Biochemist: What surface does this nanobody cover on its target, serine acetyltransferase from Vibrio parahaemolyticus?

The target sequence is MDIQLLYWFRDHKFKRSTSFQQDKIFYKFNCDINRHTNIHHTVVFPHPVGIVIGSGVTVCENAIIHQNVTLGMKYNENKDFGVIIGAGTRICANSVIVGNVTIGKNCIIGANSIITKDVPDNTVVVGANKIIEKN

The starting nanobody is QVQLVESGGGLVQVGGSLRLSCVVSGSTFSDSTMGWYRQAPGKRREMVADINSNGYTRYAGSVKGRFTISRDNAKKTSYLQMNNVKPEDTGVYYCRLTADKFYWGQGTQVTVSS

Predicted starting complex, target first:
Amino acid sequence: MDIQLLYWFRDHKFKRSTSFQQDKIFYKFNCDINRHTNIHHTVVFPHPVGIVIGSGVTVCENAIIHQNVTLGMKYNENKDFGVIIGAGTRICANSVIVGNVTIGKNCIIGANSIITKDVPDNTVVVGANKIIEKN
Amino acid sequence: QVQLVESGGGLVQVGGSLRLSCVVSGSTFSDSTMGWYRQAPGKRREMVADINSNGYTRYAGSVKGRFTISRDNAKKTSYLQMNNVKPEDTGVYYCRLTADKFYWGQGTQVTVSS
């Protein structure tokens, strides 16, 4: 799988007019990968299920994107800079990275993290609980 | 080999303007995101502005409305127009190209004097 999916992502990037190929990834892998993305061909998808990658996202070389990860900026279409994932960074399962965010190189984004701010190079990020009183 | 060369730094008075340039060689440039970062002595390098291949931009809150990032794909050049500069804008300014990985320039000094 991994090499074939990588080539499809690369091809979609260079074939910007083919919504058919985007649909093909959706039906074959249950992943919603926008055709207007820059995903390096060395990126690995160990479990290519439930991945959503929005328009304008860049994923640099040797990054690893796990299942059910969302890289998007749907809320800010007019501010459509997109998410940047630095080289060698691992985005662990169920993490959500949204907004105009850069994740540095060689980071580990722990499972089920919600990231809305830039992360420096060589950083480990873990999910954080936020307790809000119900009144 | 990808190389980034900044120019245009120097001394500028508070409230003044300065334009930085970053010329890129050894890259296709047009598919890449360009950025400007700055580092004051004793502080971490911080993002100032980014511009992606489609022309969309983002800015640090501290410079929004005062600085403008732009690009000229034909010249493989990124620009940072710095208006109404403040003492806190003093630092070394680095350009960054995002392609397969991050590429950095060597930096250009900007000093804001009263």

Structural biologist: It covers a patch of short strands and loops, including target F81, I84 and T102, with acidic E61, D80 and D118 nearby. Numbering runs sequentially along each chain, without an antibody scheme. Structures and effects alike are computed, with nothing measured in a lab.

Biochemist: Each design is compared with the best so far, the reference. Does N52S, in the binder's CDR2, make the association less stable?

Structural biologist: Yes, it is predicted to be far less stable. N52 lies against target F81 and hydrogen-bonds to its backbone. With serine, the binder cannot be placed reliably, perhaps because the shorter side chain misses that bond.

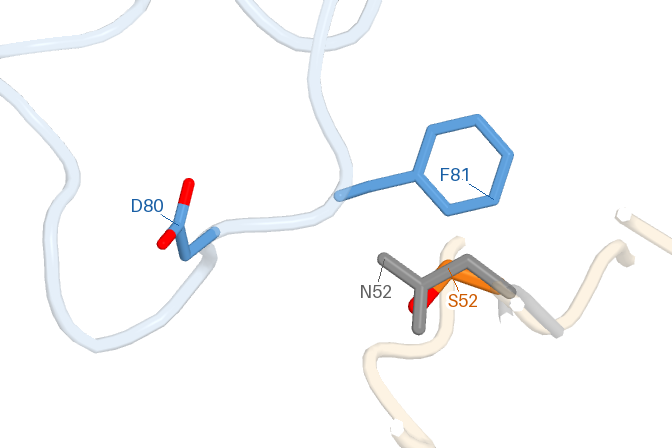
N52S laid onto the reference pose near target D80 and F81, with the old side chain gray, the new one orange and target residues blue. Dashes in these pictures mark polar contacts in a single prediction; the text follows the consensus of the predictions, so the two can differ.

Biochemist: Is the K101I variant, in CDR3, a stronger binder than the reference?

Structural biologist: No, it is predicted to be much weaker. K101 only grazes target C60, E61 and A87, yet isoleucine leaves the binding mode uncertain. Losing a positive charge near E61 might matter.

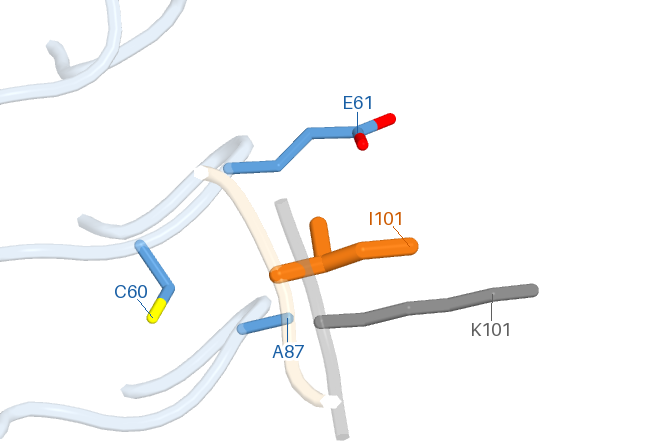
K101I beside target C60, E61 and A87.

Biochemist: Does K101R weaken or strengthen the grip?

Structural biologist: It weakens the modelled grip greatly, again with no dependable pose. Arginine keeps the charge, so charge alone is not enough. Lysine's sparse contacts do not explain why both replacements fare so badly.

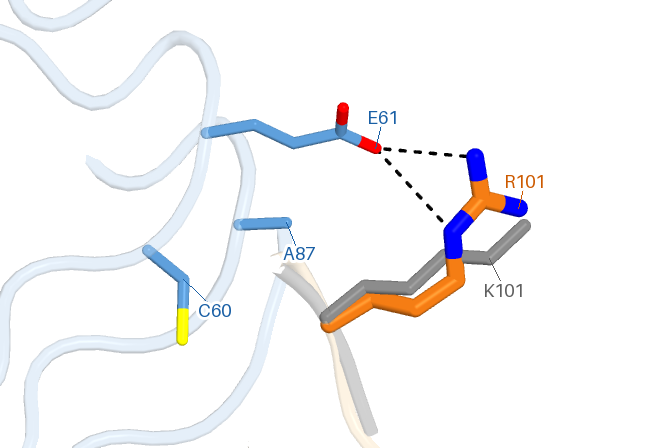
K101R beside target C60, E61 and A87.

Biochemist: Estimate whether R96G, at the base of CDR3, improves, impairs or maintains binding.

Structural biologist: It likely impairs it severely. R96 only brushes target I84 and T102, but the glycine design has no convincing placement. The arginine may support the loop's shape, which flexible glycine would loosen.

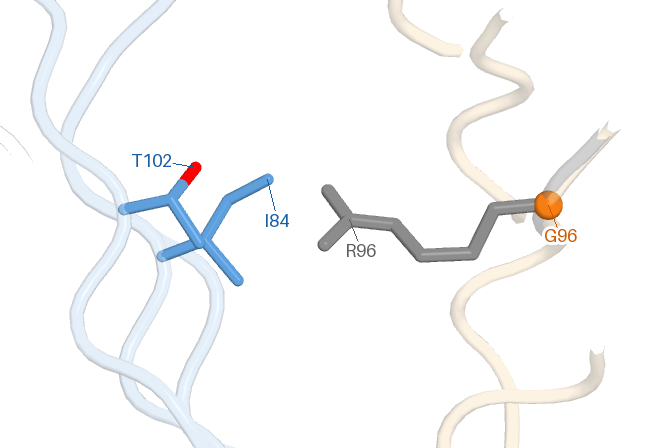
R96G laid onto the reference pose near target I84 and T102.

Biochemist: Evaluate D100R in CDR3: better binder, worse or equivalent?

Structural biologist: Far worse, by prediction. D100 rests against target H40 and E61 and shares a backbone-to-backbone hydrogen bond with E61. The two acids sit close, so reversing the charge looks attractive, yet arginine yields no trustworthy pose. Its bulk may disturb that backbone pairing.

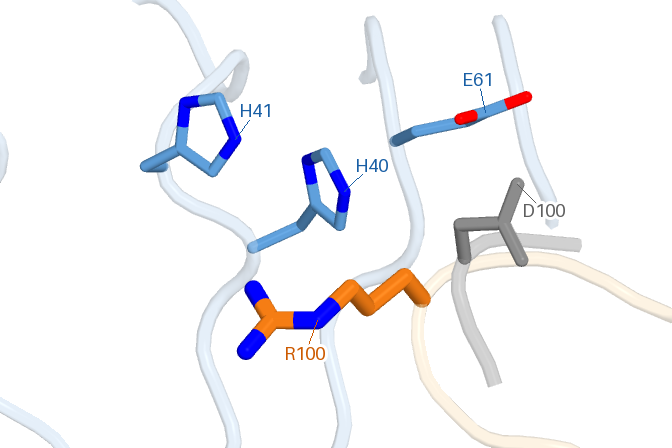
D100R beside target H40, H41 and E61.

Biochemist: Does Y56F, in CDR2, destabilize the association?

Structural biologist: No, the computed association becomes more stable. Tyrosine leans on target D80, while phenylalanine lies along N78, K79 and D80. Dropping the hydroxyl may let the ring settle closer to this loop. Y56F enters the reference.

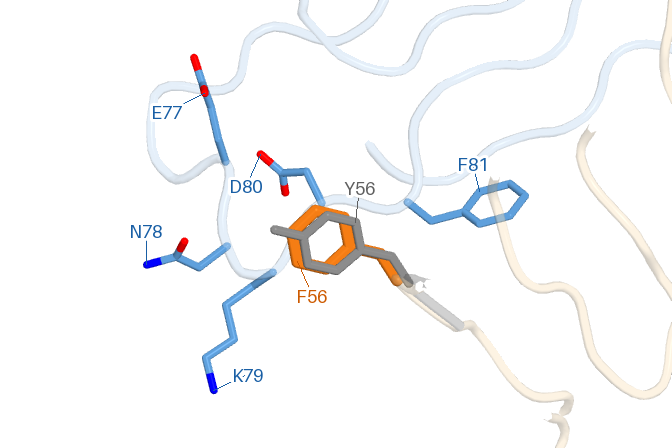
Y56F beside target E77, N78, K79, D80 and F81.

Biochemist: Is the T98V variant, in CDR3, stronger than that new reference?

Structural biologist: Yes, it is predicted to be stronger. Both side chains touch target I84, but valine replaces a hydroxyl with a methyl, plausibly a better match for that hydrophobic neighbor. Binder F102 also gains contact with target T102. T98V is carried forward.

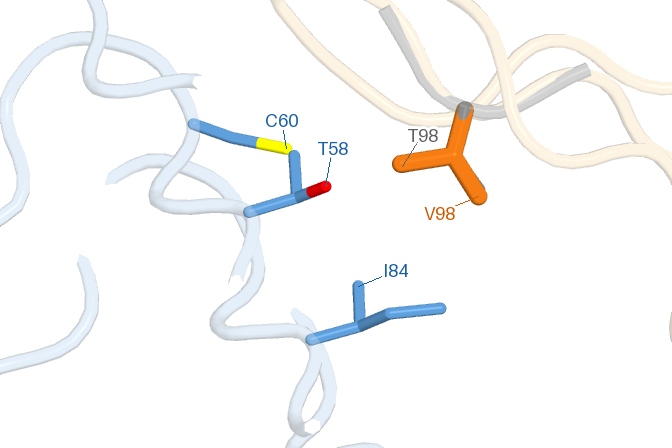
T98V beside target T58, C60 and I84.

Biochemist: Does T33S, in CDR1, loosen or tighten the grip?

Structural biologist: It tightens the predicted grip. Threonine meets target F81 and I84, whereas serine keeps only F81. A lost contact does not explain a gain, though removing the methyl may ease crowding. T33S joins Y56F and T98V in the reference.

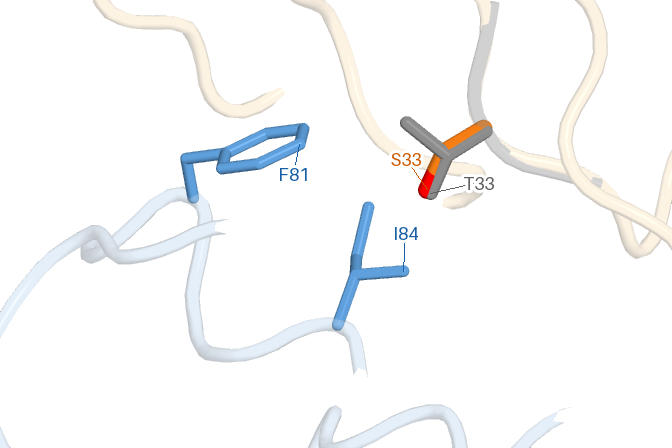
T33S beside target F81 and I84.

Biochemist: Would you expect F56D to improve, impair or maintain binding?

Structural biologist: It likely impairs it badly. In the current reference, F56 lies against target K79 and D80, and binder N52 hydrogen-bonds to the D80 backbone. Aspartate only skims D80 and F81, and that bond disappears. Repulsion from D80 is a plausible cause.

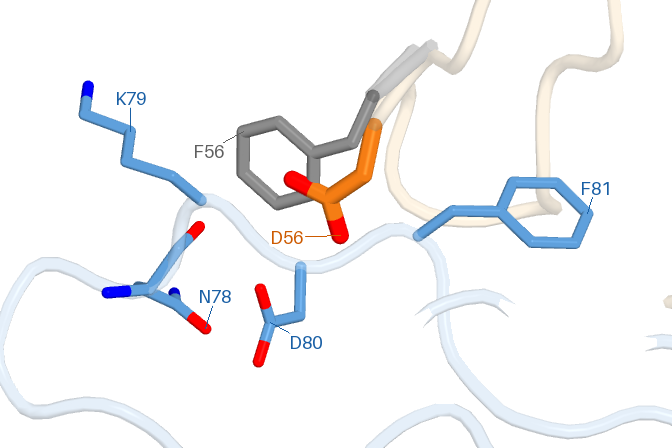
F56D beside target N78, K79, D80 and F81.

Biochemist: And F56G: better, worse or equivalent?

Structural biologist: About equivalent in the prediction, so F56 stays. Glycine gives up the ring's packing and has only faint contact with target K79, D80 and F81. The ring thus seems dispensable, which suggests that aspartate's penalty comes from what it adds.

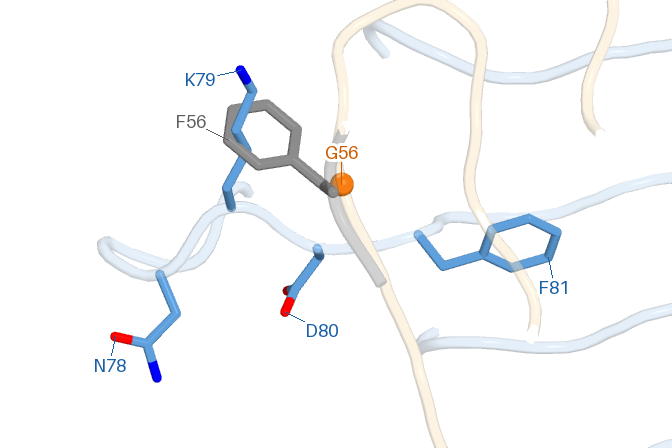
F56G beside target N78, K79, D80 and F81.

Biochemist: Does D50L, in CDR2, make the complex less stable?

Structural biologist: Yes, far less stable as modelled. D50 sits against target F81. Leucine might seem a natural partner for an aromatic ring, but the binder's position becomes uncertain. Aspartate's polarity or compact shape may be needed here.

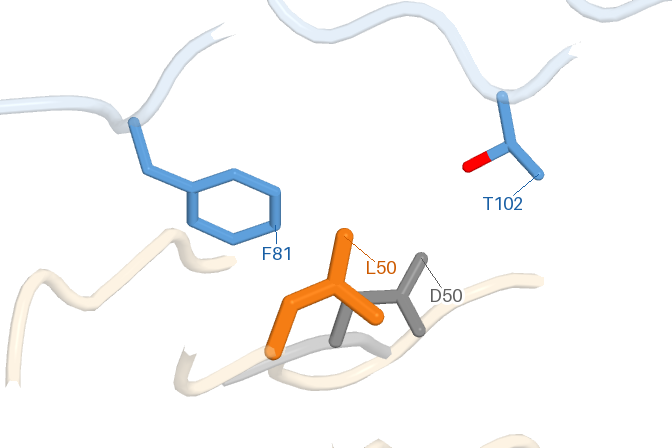
D50L beside target F81 and T102.

Biochemist: Is the D50E variant a stronger binder than the reference?

Structural biologist: No, it is predicted to be weaker, though less drastically than with leucine. Glutamate keeps both the charge and the contact with target F81. Its extra methylene may put the carboxylate out of position.

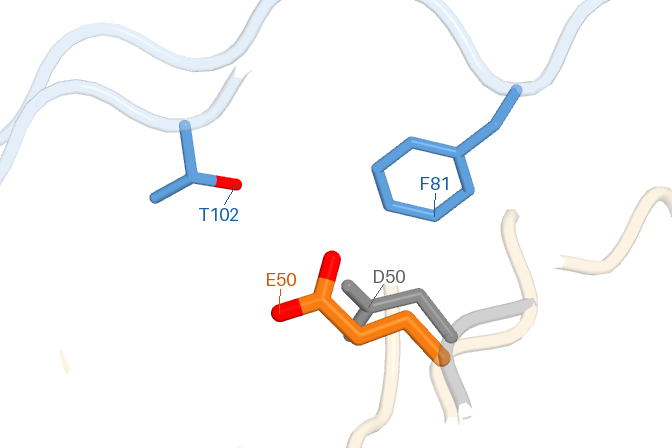
D50E beside target F81 and T102.

Biochemist: Does F56W weaken or strengthen the grip?

Structural biologist: Neither, the computed grip is essentially unchanged, and F56 remains. Tryptophan keeps target K79 and D80 and reaches N76, while binder N52 loses its bond to the D80 backbone. These changes may cancel, and losing that bond seems insufficient to explain F56D.

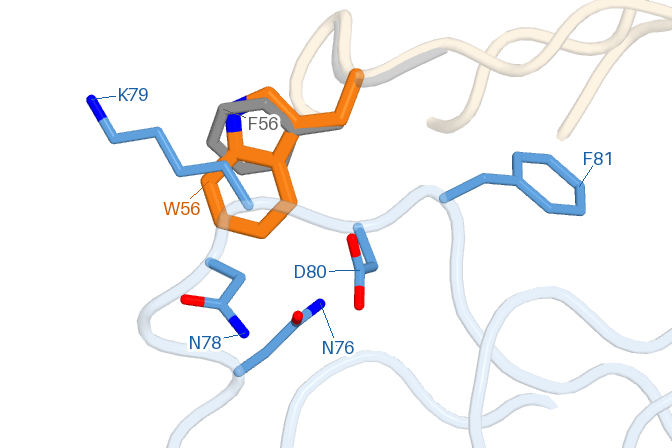
F56W beside target N76, N78, K79, D80 and F81.

Biochemist: Estimate the effect of the CDR1 mutation D31T on binding.

Structural biologist: It likely maintains it, and the reference keeps D31. Aspartate just brushes target N38, and threonine brushes K15 and N38. Such peripheral contacts probably contribute little.

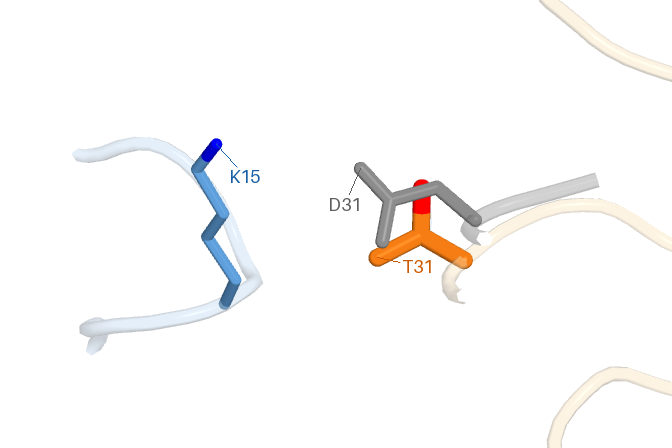
D31T beside target K15.

Biochemist: Evaluate D50G: better binder, worse or equivalent?

Structural biologist: Far worse, according to the prediction. Glycine retains little of the contact with target F81, and binder R58 loses its hydrogen bond to target T102. D50 may help position R58, which would fit glutamate being a partial substitute and leucine and glycine being poor ones.

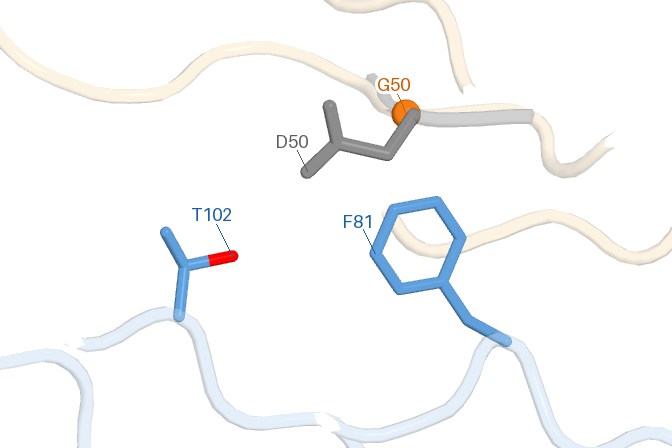
D50G beside target F81 and T102.

Biochemist: Which design is best overall?

Structural biologist: The one carrying T33S, Y56F and T98V. It is predicted to bind far better than the start, with a confidently modelled interface.

Its sequence is QVQLVESGGGLVQVGGSLRLSCVVSGSTFSDSSMGWYRQAPGKRREMVADINSNGFTRYAGSVKGRFTISRDNAKKTSYLQMNNVKPEDTGVYYCRLVADKFYWGQGTQVTVSS

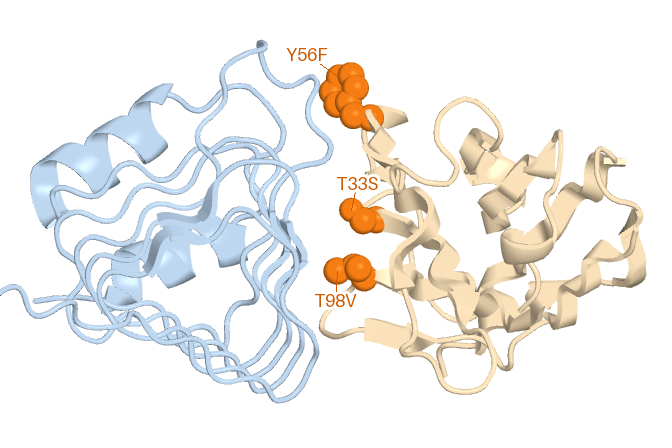
The whole final complex, with the target pale blue, the binder pale orange and the side chains that differ from the start as orange spheres.

Biochemist: So what does this target want from a binder?

Structural biologist: The predictions favor surrounding target F81 with a small serine at binder position 33, aspartate at 50 and asparagine at 52, whose hydrogen bonds reach the target backbone. Binder R58 also touches F81, hydrogen-bonds to target T102 and the N100 backbone, and forms a salt bridge with D118. Target I84 meets hydrophobic partners in binder V98 and F102, while binder D100 pairs its backbone with target E61. R58 and F102 are never varied, so their importance is inferred from contacts alone.

At binder position 56, phenylalanine is favored over tyrosine, and glycine or tryptophan does about as well as phenylalanine. Position 31 tolerates threonine. The predictions argue against aspartate at 56, arginine at 100, shortening N52 and replacing D50, even with glutamate. They also favor keeping R96 and K101, however light their contacts look.